Substitutions in a minibinder against a Latescibacteria bacterium ATPase

Target ATPase: MKDIPHARSDLTTSSDPYLAQEIEEGTAVCKGCGAVYRNKRWYLSVELADEERREAKEVLCPACRKVRDRMPEGIVLLSGRFLAQHKEEILNLARNEEENAMGLNPLERIMEIVDRGEEVEITTTSEHLAQRIGRAVQSAYSGELQIKFSEDVKLTRVSWRREK

Starting binder: DEEIEREVRELVRAAKGMTREEIYRLYQAWKQLWAEYEEAAKRASPEDRERYKRLARRAYRFYIALVQVIIYRDRFFDSQ

Predicted complex (target, then binder):
């Protein structure tokens, strides 16, 4: 059920303010990232005919709106001495997970990466991508993983820690 | 809009003294008002349309600000 706090399904309906964009007919193009809205779906790599492009509305897609508003649906905290020593490869893994997620749903993106040395905070536009990142890091590098779902807002918090 | 942003800052200051449940009820109310003002703007006469759009922008900003208070209050790390 949509209102079950622990196992909330992702909202893909008009009840999600970020997905309830007023694009009733035709095609739209995101001015922030170039994603194309067609047939009630967003696509990253879609070539438009010249007439369709001329008629396409310019909008800001749900992912870019979340970035603009700093409204993450996922927060990933990576921490520990092992992180500090292997940061580049761990962050590359996170970006690979973003690429894979975007292939299935182009609205799933990393919003920001804040590097504080032995801690790195990653925010994402979707709960799913945050979980993908945490699980991928744990699968590749072990460590301690926690996943917590908020009851009050659409937000998943993922914590991964490894010291040695 | 500078006036809306001033009101947002005042709201955020007040929200820091509220319980999590109070903030939750408040942002749900502003989310609902945002939806209502958006719909009213679509149906408004030309004379009233910009007024409803302004109200919708204000409600949206209030909703966003309150959700952000919750998001940052409940972070795993760095409980500043």
């Amino acid at each position: 059920m949509k209102d079950i706090p622990h196992a909330r399904s992702d909202l893909t309906t008009s009840s999600d303010p970020y997905l309830a964009q007023e694009i009733e007919e035709g095609t739209a193009v995101c001015k922030g990232c170039g994603a194309v809205y067609r047939n009630k779906r967003w696509y990253l790599s879609v070539e438009l005919a010249d007439e369709e492009r001329r008629e396409a509305k310019e909008v800001l897609c749900p992912a870019c709106r979340k970035v603009r508003d700093r409204m993450p649906e996922g927060i990933v905290l990576l921490s520990g001495r092992f992180l500090a020593q292997h940061k580049e490869e761990i962050l590359n893994l996170a970006r690979n997970e973003e690429e894979n997620a975007m292939g299935l749903n182009p609205l799933e993106r990393i919003m920001e990466i804040v590097d504080r040395g032995e801690e790195v905070e990653i925010t994402t536009t979707s709960e799913h991508l945050a979980q993908r990142i945490g699980r991928a890091v744990q699968s590749a590098y072990s460590g301690e993983l926690q996943i917590k779902f908020s009851e009050d807002v659409k937000l998943t918090r993922v914590s991964w820690r490894r010291e040695k | 809009d500078e006036e809306i942003e001033r009101e947002v800052r005042e709201l955020v200051r007040a929200a820091k003294g509220m319980t999590r449940e109070e903030i939750y009820r408040l942002y749900q109310a502003w989310k609902q008002l945002w939806a209502e003002y958006e719909e009213a703007a679509k149906r408004a006469s030309p004379e009233d349309r910009e007024r409803y759009k302004r109200l919708a922008r204000r409600a949206y900003r209030f909703y966003i600000a309150l959700v952000q208070v919750i998001i940052y209050r409940d972070r795993f790390f760095d409980s500043q």

All structures and changes in binding described here were computed, not measured.

Step 1. According to the prediction, the F77→V variant bound far worse than the starting design. F77, in the loop after the binder's third helix, had rested against target L77, and with valine no reliable pose emerged. The smaller side chain probably could not cover the hydrophobic surface that the ring had reached. The starting design remained the current lead.

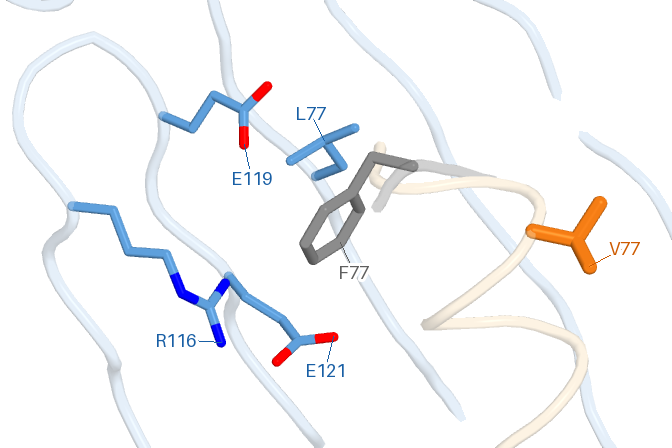
F77→V laid onto the earlier pose near target L77, R116 and E121, with the old side chain gray, the new one orange and target residues blue. Dashes in these pictures mark polar contacts in a single prediction; the description keeps to bonds found in a majority of the models.

Step 2. Where Y24→L/W34→H/R61→A/F77→Y was made, predicted affinity fell steeply, and the set was dropped. Binder Y24 and W34, in helix 2, had lain against target D152 and P17, and F77 against target L77; R61 had no steady partner. The variant could not be placed with confidence. Altering three aromatic contacts at once plausibly cost too much packing, though no single substitution could be blamed.

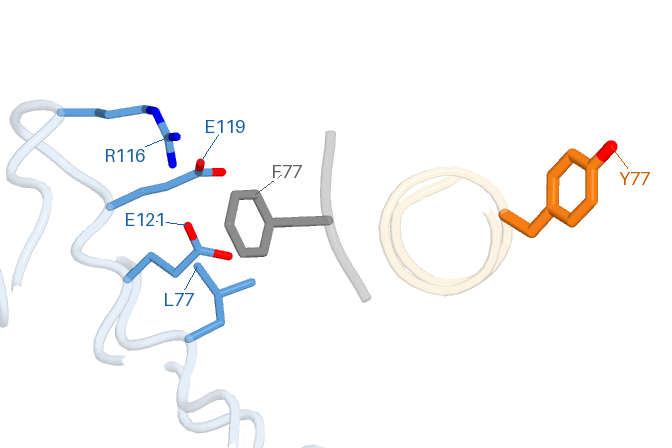
F77→Y laid onto the earlier pose, near target L77, R116 and E121.

Step 3. The E3→Q/Y63→R/V67→G/F77→Y variant was expected to bind far less avidly than the current lead, and was set aside. In helix 3, Y63 had grazed target P17 and M71, while V67 had leaned on that methionine. Binder E3 had no lasting contact. With no dependable pose the cause stayed open, although all three variants replacing F77 had fared badly.

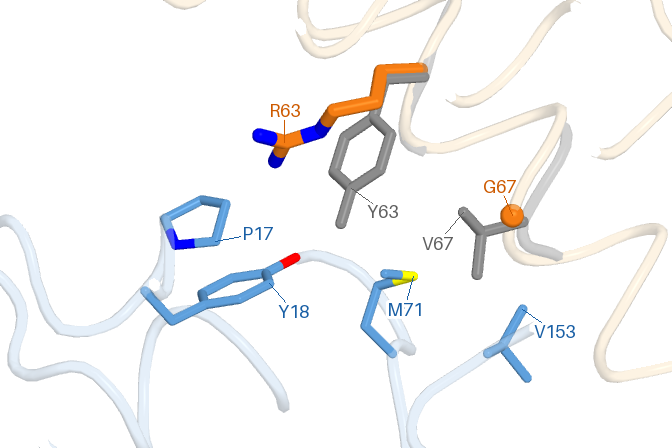
Y63→R/V67→G laid onto the earlier pose, near target P17, M71 and V153.

Step 4. The predicted effect of Y63→A/R75→V was much weaker binding, so the current lead stood. Valine could not form the salt bridge that loop residue R75 had made with target E121, though it removed a positive charge near target R116. Alanine eliminated the ring beside target P17 and M71. Either loss might have mattered, and no trustworthy pose was found.

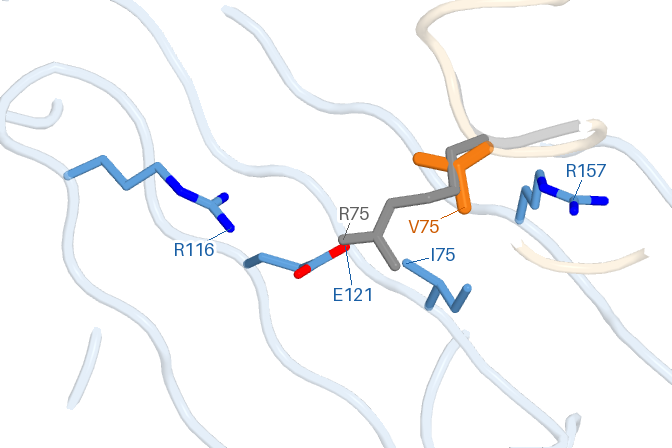
R75→V laid onto the earlier pose, near target R116, E121 and R157.

Step 5. When Y24→N/Y27→N/K42→F/I64→N was introduced, the modelled complex was about as tight as before, and the set was not kept. Y27's hydrogen bond to the target D152 backbone and K42's salt bridge with target E22 disappeared. In a shifted pose, binder N24 and Q28 hydrogen-bonded to target D152, and N64 to the target D69 backbone, while contacts with target L155 and R157 were lost. The new polar bonds may have offset the losses.

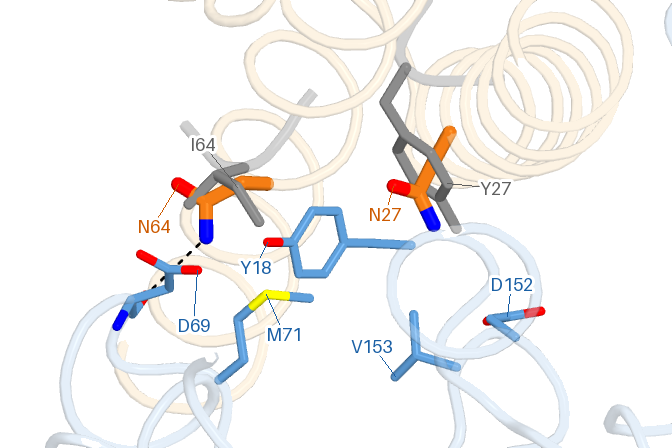
I64→N/Y27→N with target D69, M71, D152 and V153.

Step 6. Edited by F62→K/Q68→R/I70→L/D74→F, the binder was predicted to bind more strongly and became the current lead. The pose shifted. In helix 3, R68 kept glutamine's hydrogen bond to the target R70 backbone, lost the one to target D69, and added packing against R70, perhaps through its longer side chain. L70 still met target V153, F74 retained the backbone hydrogen bond to target R157, and K62 had no steady partner. The gain belonged to the set as a whole.

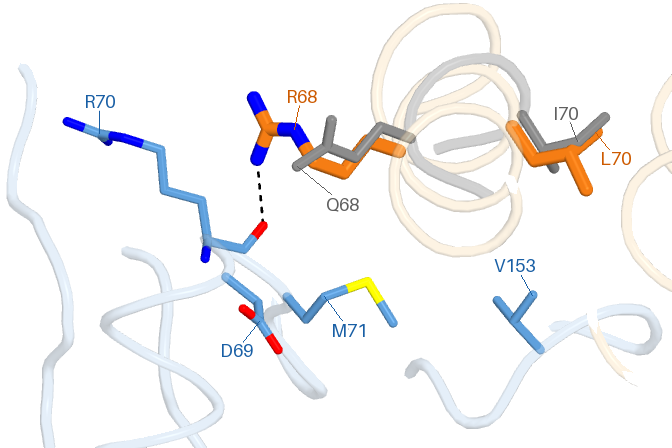
Q68→R/I70→L with target D69, R70, M71 and V153.

Step 7. The prediction had the L70→I reversion binding far worse than the current lead, so leucine stayed. L70 had sat against target V153, whereas the isoleucine variant had no reliable pose. Isoleucine is the same size but branches closer to the backbone, which may have suited this helical site less well. It had reached V153 in the starting design, so the surrounding substitutions probably mattered too.

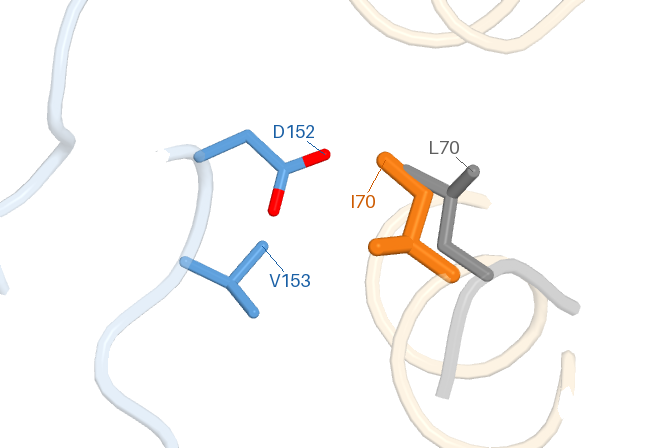
L70→I with target D152 and V153.

Step 8. With E21→K/E39→A, computed affinity climbed, and both substitutions were carried forward. Neither helix 2 position had a steady target contact before or after, so the contacts did not explain the gain. The binder's more positive net charge was one possible influence.

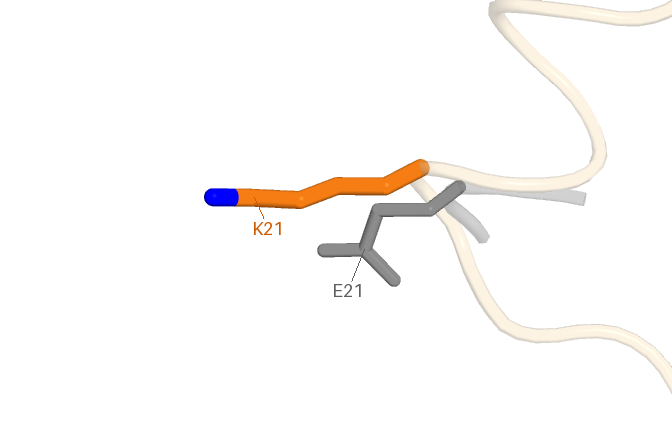
E21→K, with no target residue close enough to be drawn.

Step 9. The V67→G variant was predicted to bind more avidly than the current lead, and replaced it. Valine had contacted target M71 and V153, while glycine only brushed M71. Nearby, binder I64 gained packing on target D69 and binder I71 on target M71. Y24 took over Y27's hydrogen bond to the target D152 backbone, and Y60 lost its bond to target Y18. Glycine usually destabilizes a helix, but removing bulk here may have let its neighbors settle closer. This suggested that the loss in step 3 arose from the other substitutions or the earlier background.

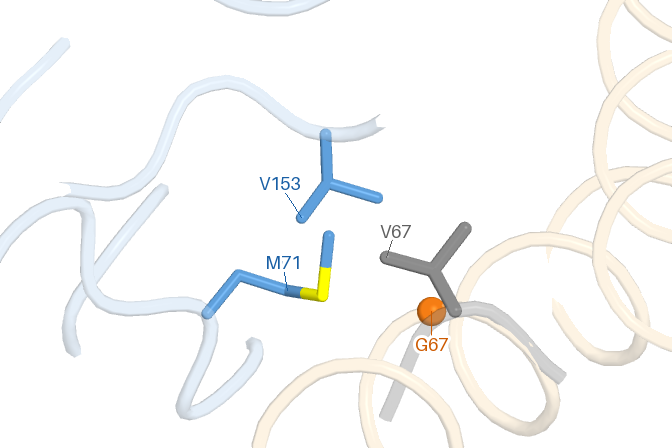
V67→G with target M71 and V153.

Step 10. The effect of A14→R/L33→K/E36→D/F76→Y was to leave predicted binding neither stronger nor weaker, and the current lead was retained. The first three positions lost their contacts with target M1, P5 and L11, the first of them only faint. Loop residue F76 had covered target I75, L77 and R157, whereas Y76 merely skimmed target R116 and E121. The contacts left unexplained why these losses cost so little.

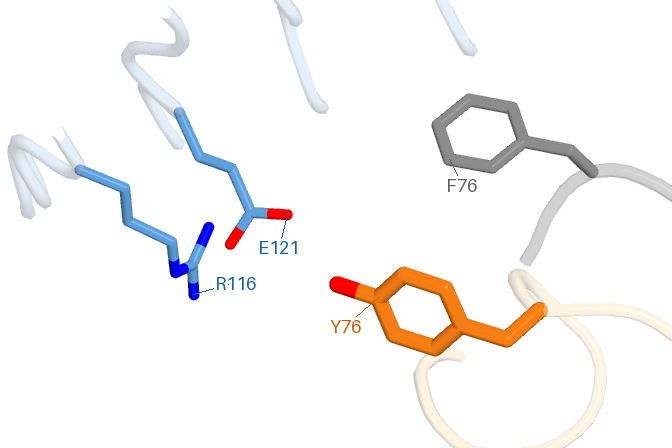
F76→Y near target R116 and E121, with the old binder laid onto the new pose.

Step 11. When F74→D was introduced, the predicted complex was tighter, and this reversion became the current lead. The loop position gave up its backbone hydrogen bond to target R157 for a marginal contact. Binder Y24 exchanged its bond to the target D152 backbone for packing on V153. Aspartate may have suited the positive charge of R157, although no salt bridge appeared. In hindsight, D74→F had probably not driven the gain in step 6.

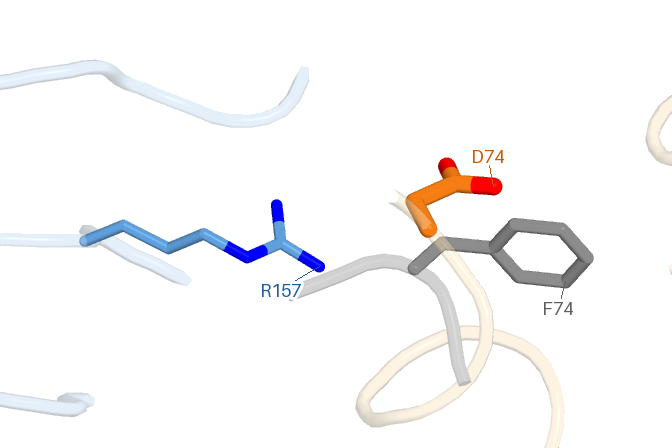
F74→D with target R157.

Step 12. Once edited by I64→W, the binder was expected to bind much less strongly, so isoleucine was kept. I64 had fitted against target D69 and M71, and the tryptophan variant gave no credible pose. The indole was probably too bulky for this face of helix 3; the much smaller asparagine had been tolerated within the set in step 5.

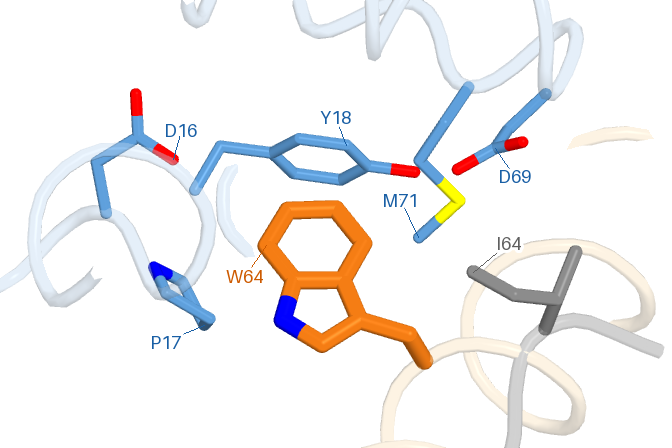
I64→W with target P17, Y18, D69 and M71.

Step 13. According to the prediction, the L70→I/F76→Y variant bound worse than the current lead, and it was dropped. I70 still met target V153 in a shifted pose, but Y76 left the patch formed by target I75, L77 and R157 to S159. Binder F77 also lost target Q146 and I147, and Y24 lost V153. Tyrosine's hydroxyl may have been costly to bury, yet step 10 had tolerated it and L70→I alone had hurt in step 7, so the blame could not be assigned.

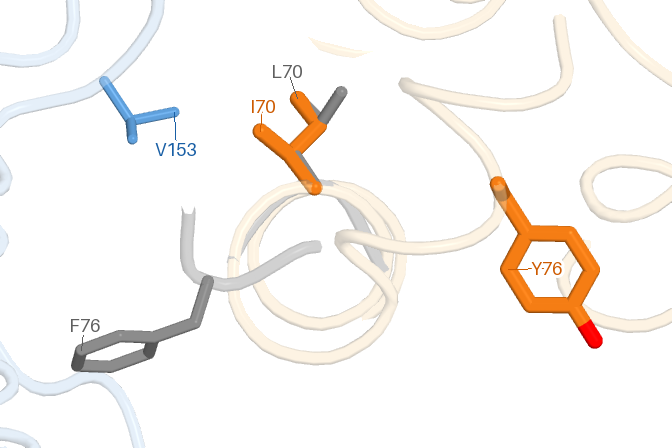
F76→Y/L70→I with target V153, the old binder laid onto the new pose.

Step 14. Where R20→N/K42→E/Y60→I/L70→W was made, modelled affinity dropped sharply, and the current lead stood. N20 lacked arginine's salt bridge with target D152. I60 still touched target P17 but could not make tyrosine's hydrogen bonds to target R68 and D69. W70 reached target V153 and L155, and position 42 had no steady partner either way. The pose moved, adding a salt bridge from binder K53 to target E22 but separating I71 from target L155 and F77 from target Q146 and I147. Lost polar anchors and crowding by tryptophan were both plausible causes.

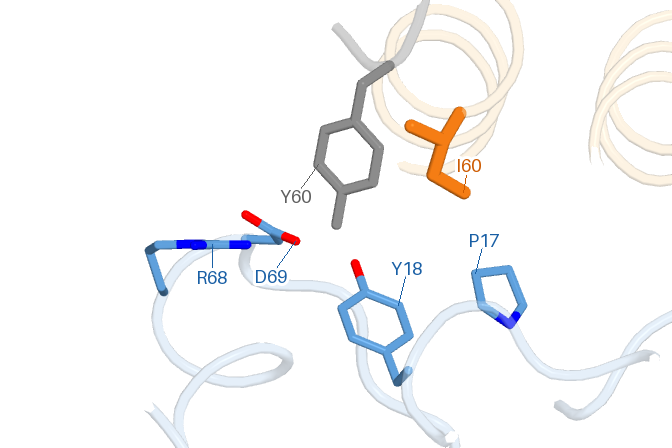
Y60→I with target P17, Y18, R68 and D69.

Step 15. The R75→L variant was expected to bind about as well as the current lead, and was not adopted. R75 by now only grazed target R157, and leucine found no steady partner. The pose shifted, with binder F76 losing target L77 and F77 losing target Q146 and I147, at no evident cost. Unlike in step 4, there was no salt bridge with target E121 to lose, which may explain the tolerance.

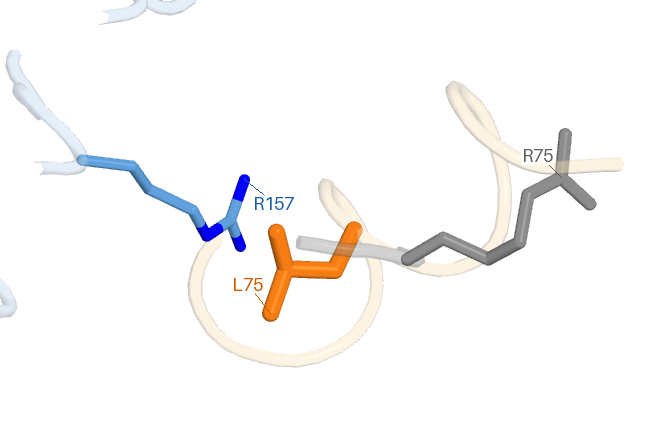
R75→L with target R157.

The best design came from step 11. It carried E21→K/E39→A/F62→K/V67→G/Q68→R/I70→L, had a confidently modelled interface, and was predicted to bind far better than the start.

Final binder: DEEIEREVRELVRAAKGMTRKEIYRLYQAWKQLWAEYEAAAKRASPEDRERYKRLARRAYRKYIALGRVLIYRDRFFDSQ

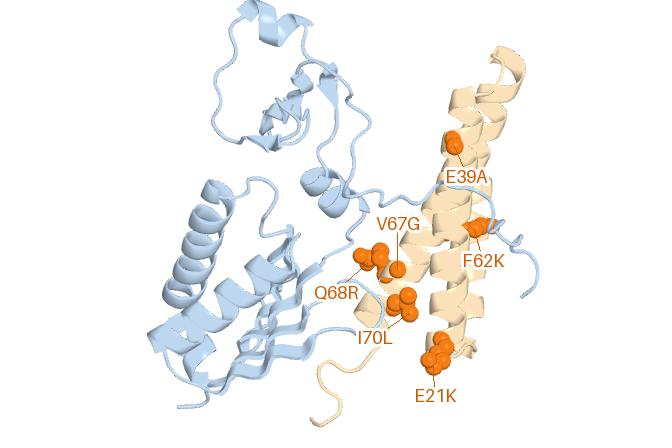
The final complex, with the target pale blue, the binder pale orange and side chains that differ from the start as orange spheres.

Overall, the predictions favored a closely fitting helix 3: binder I64 and I71 around target M71, glycine rather than valine at 67, and leucine at 70 against target V153. The best design anchored this core with a salt bridge from binder R20 to target D152, and hydrogen bonds from binder Y60 to target R68 and D69 and from binder R68 to the target R70 backbone. Binder aromatics Y24 and Y27 covered target V153, and W34 and Y63 covered target P17. In the binder's final loop, the predictions favored aspartate at 74 and phenylalanine at 77, and less clearly at 76, with both rings lying on the target's strands. They argued against tryptophan at 64, isoleucine at 70 and valine at 77, and, on the evidence of combined substitutions only, against giving up R20 and Y60.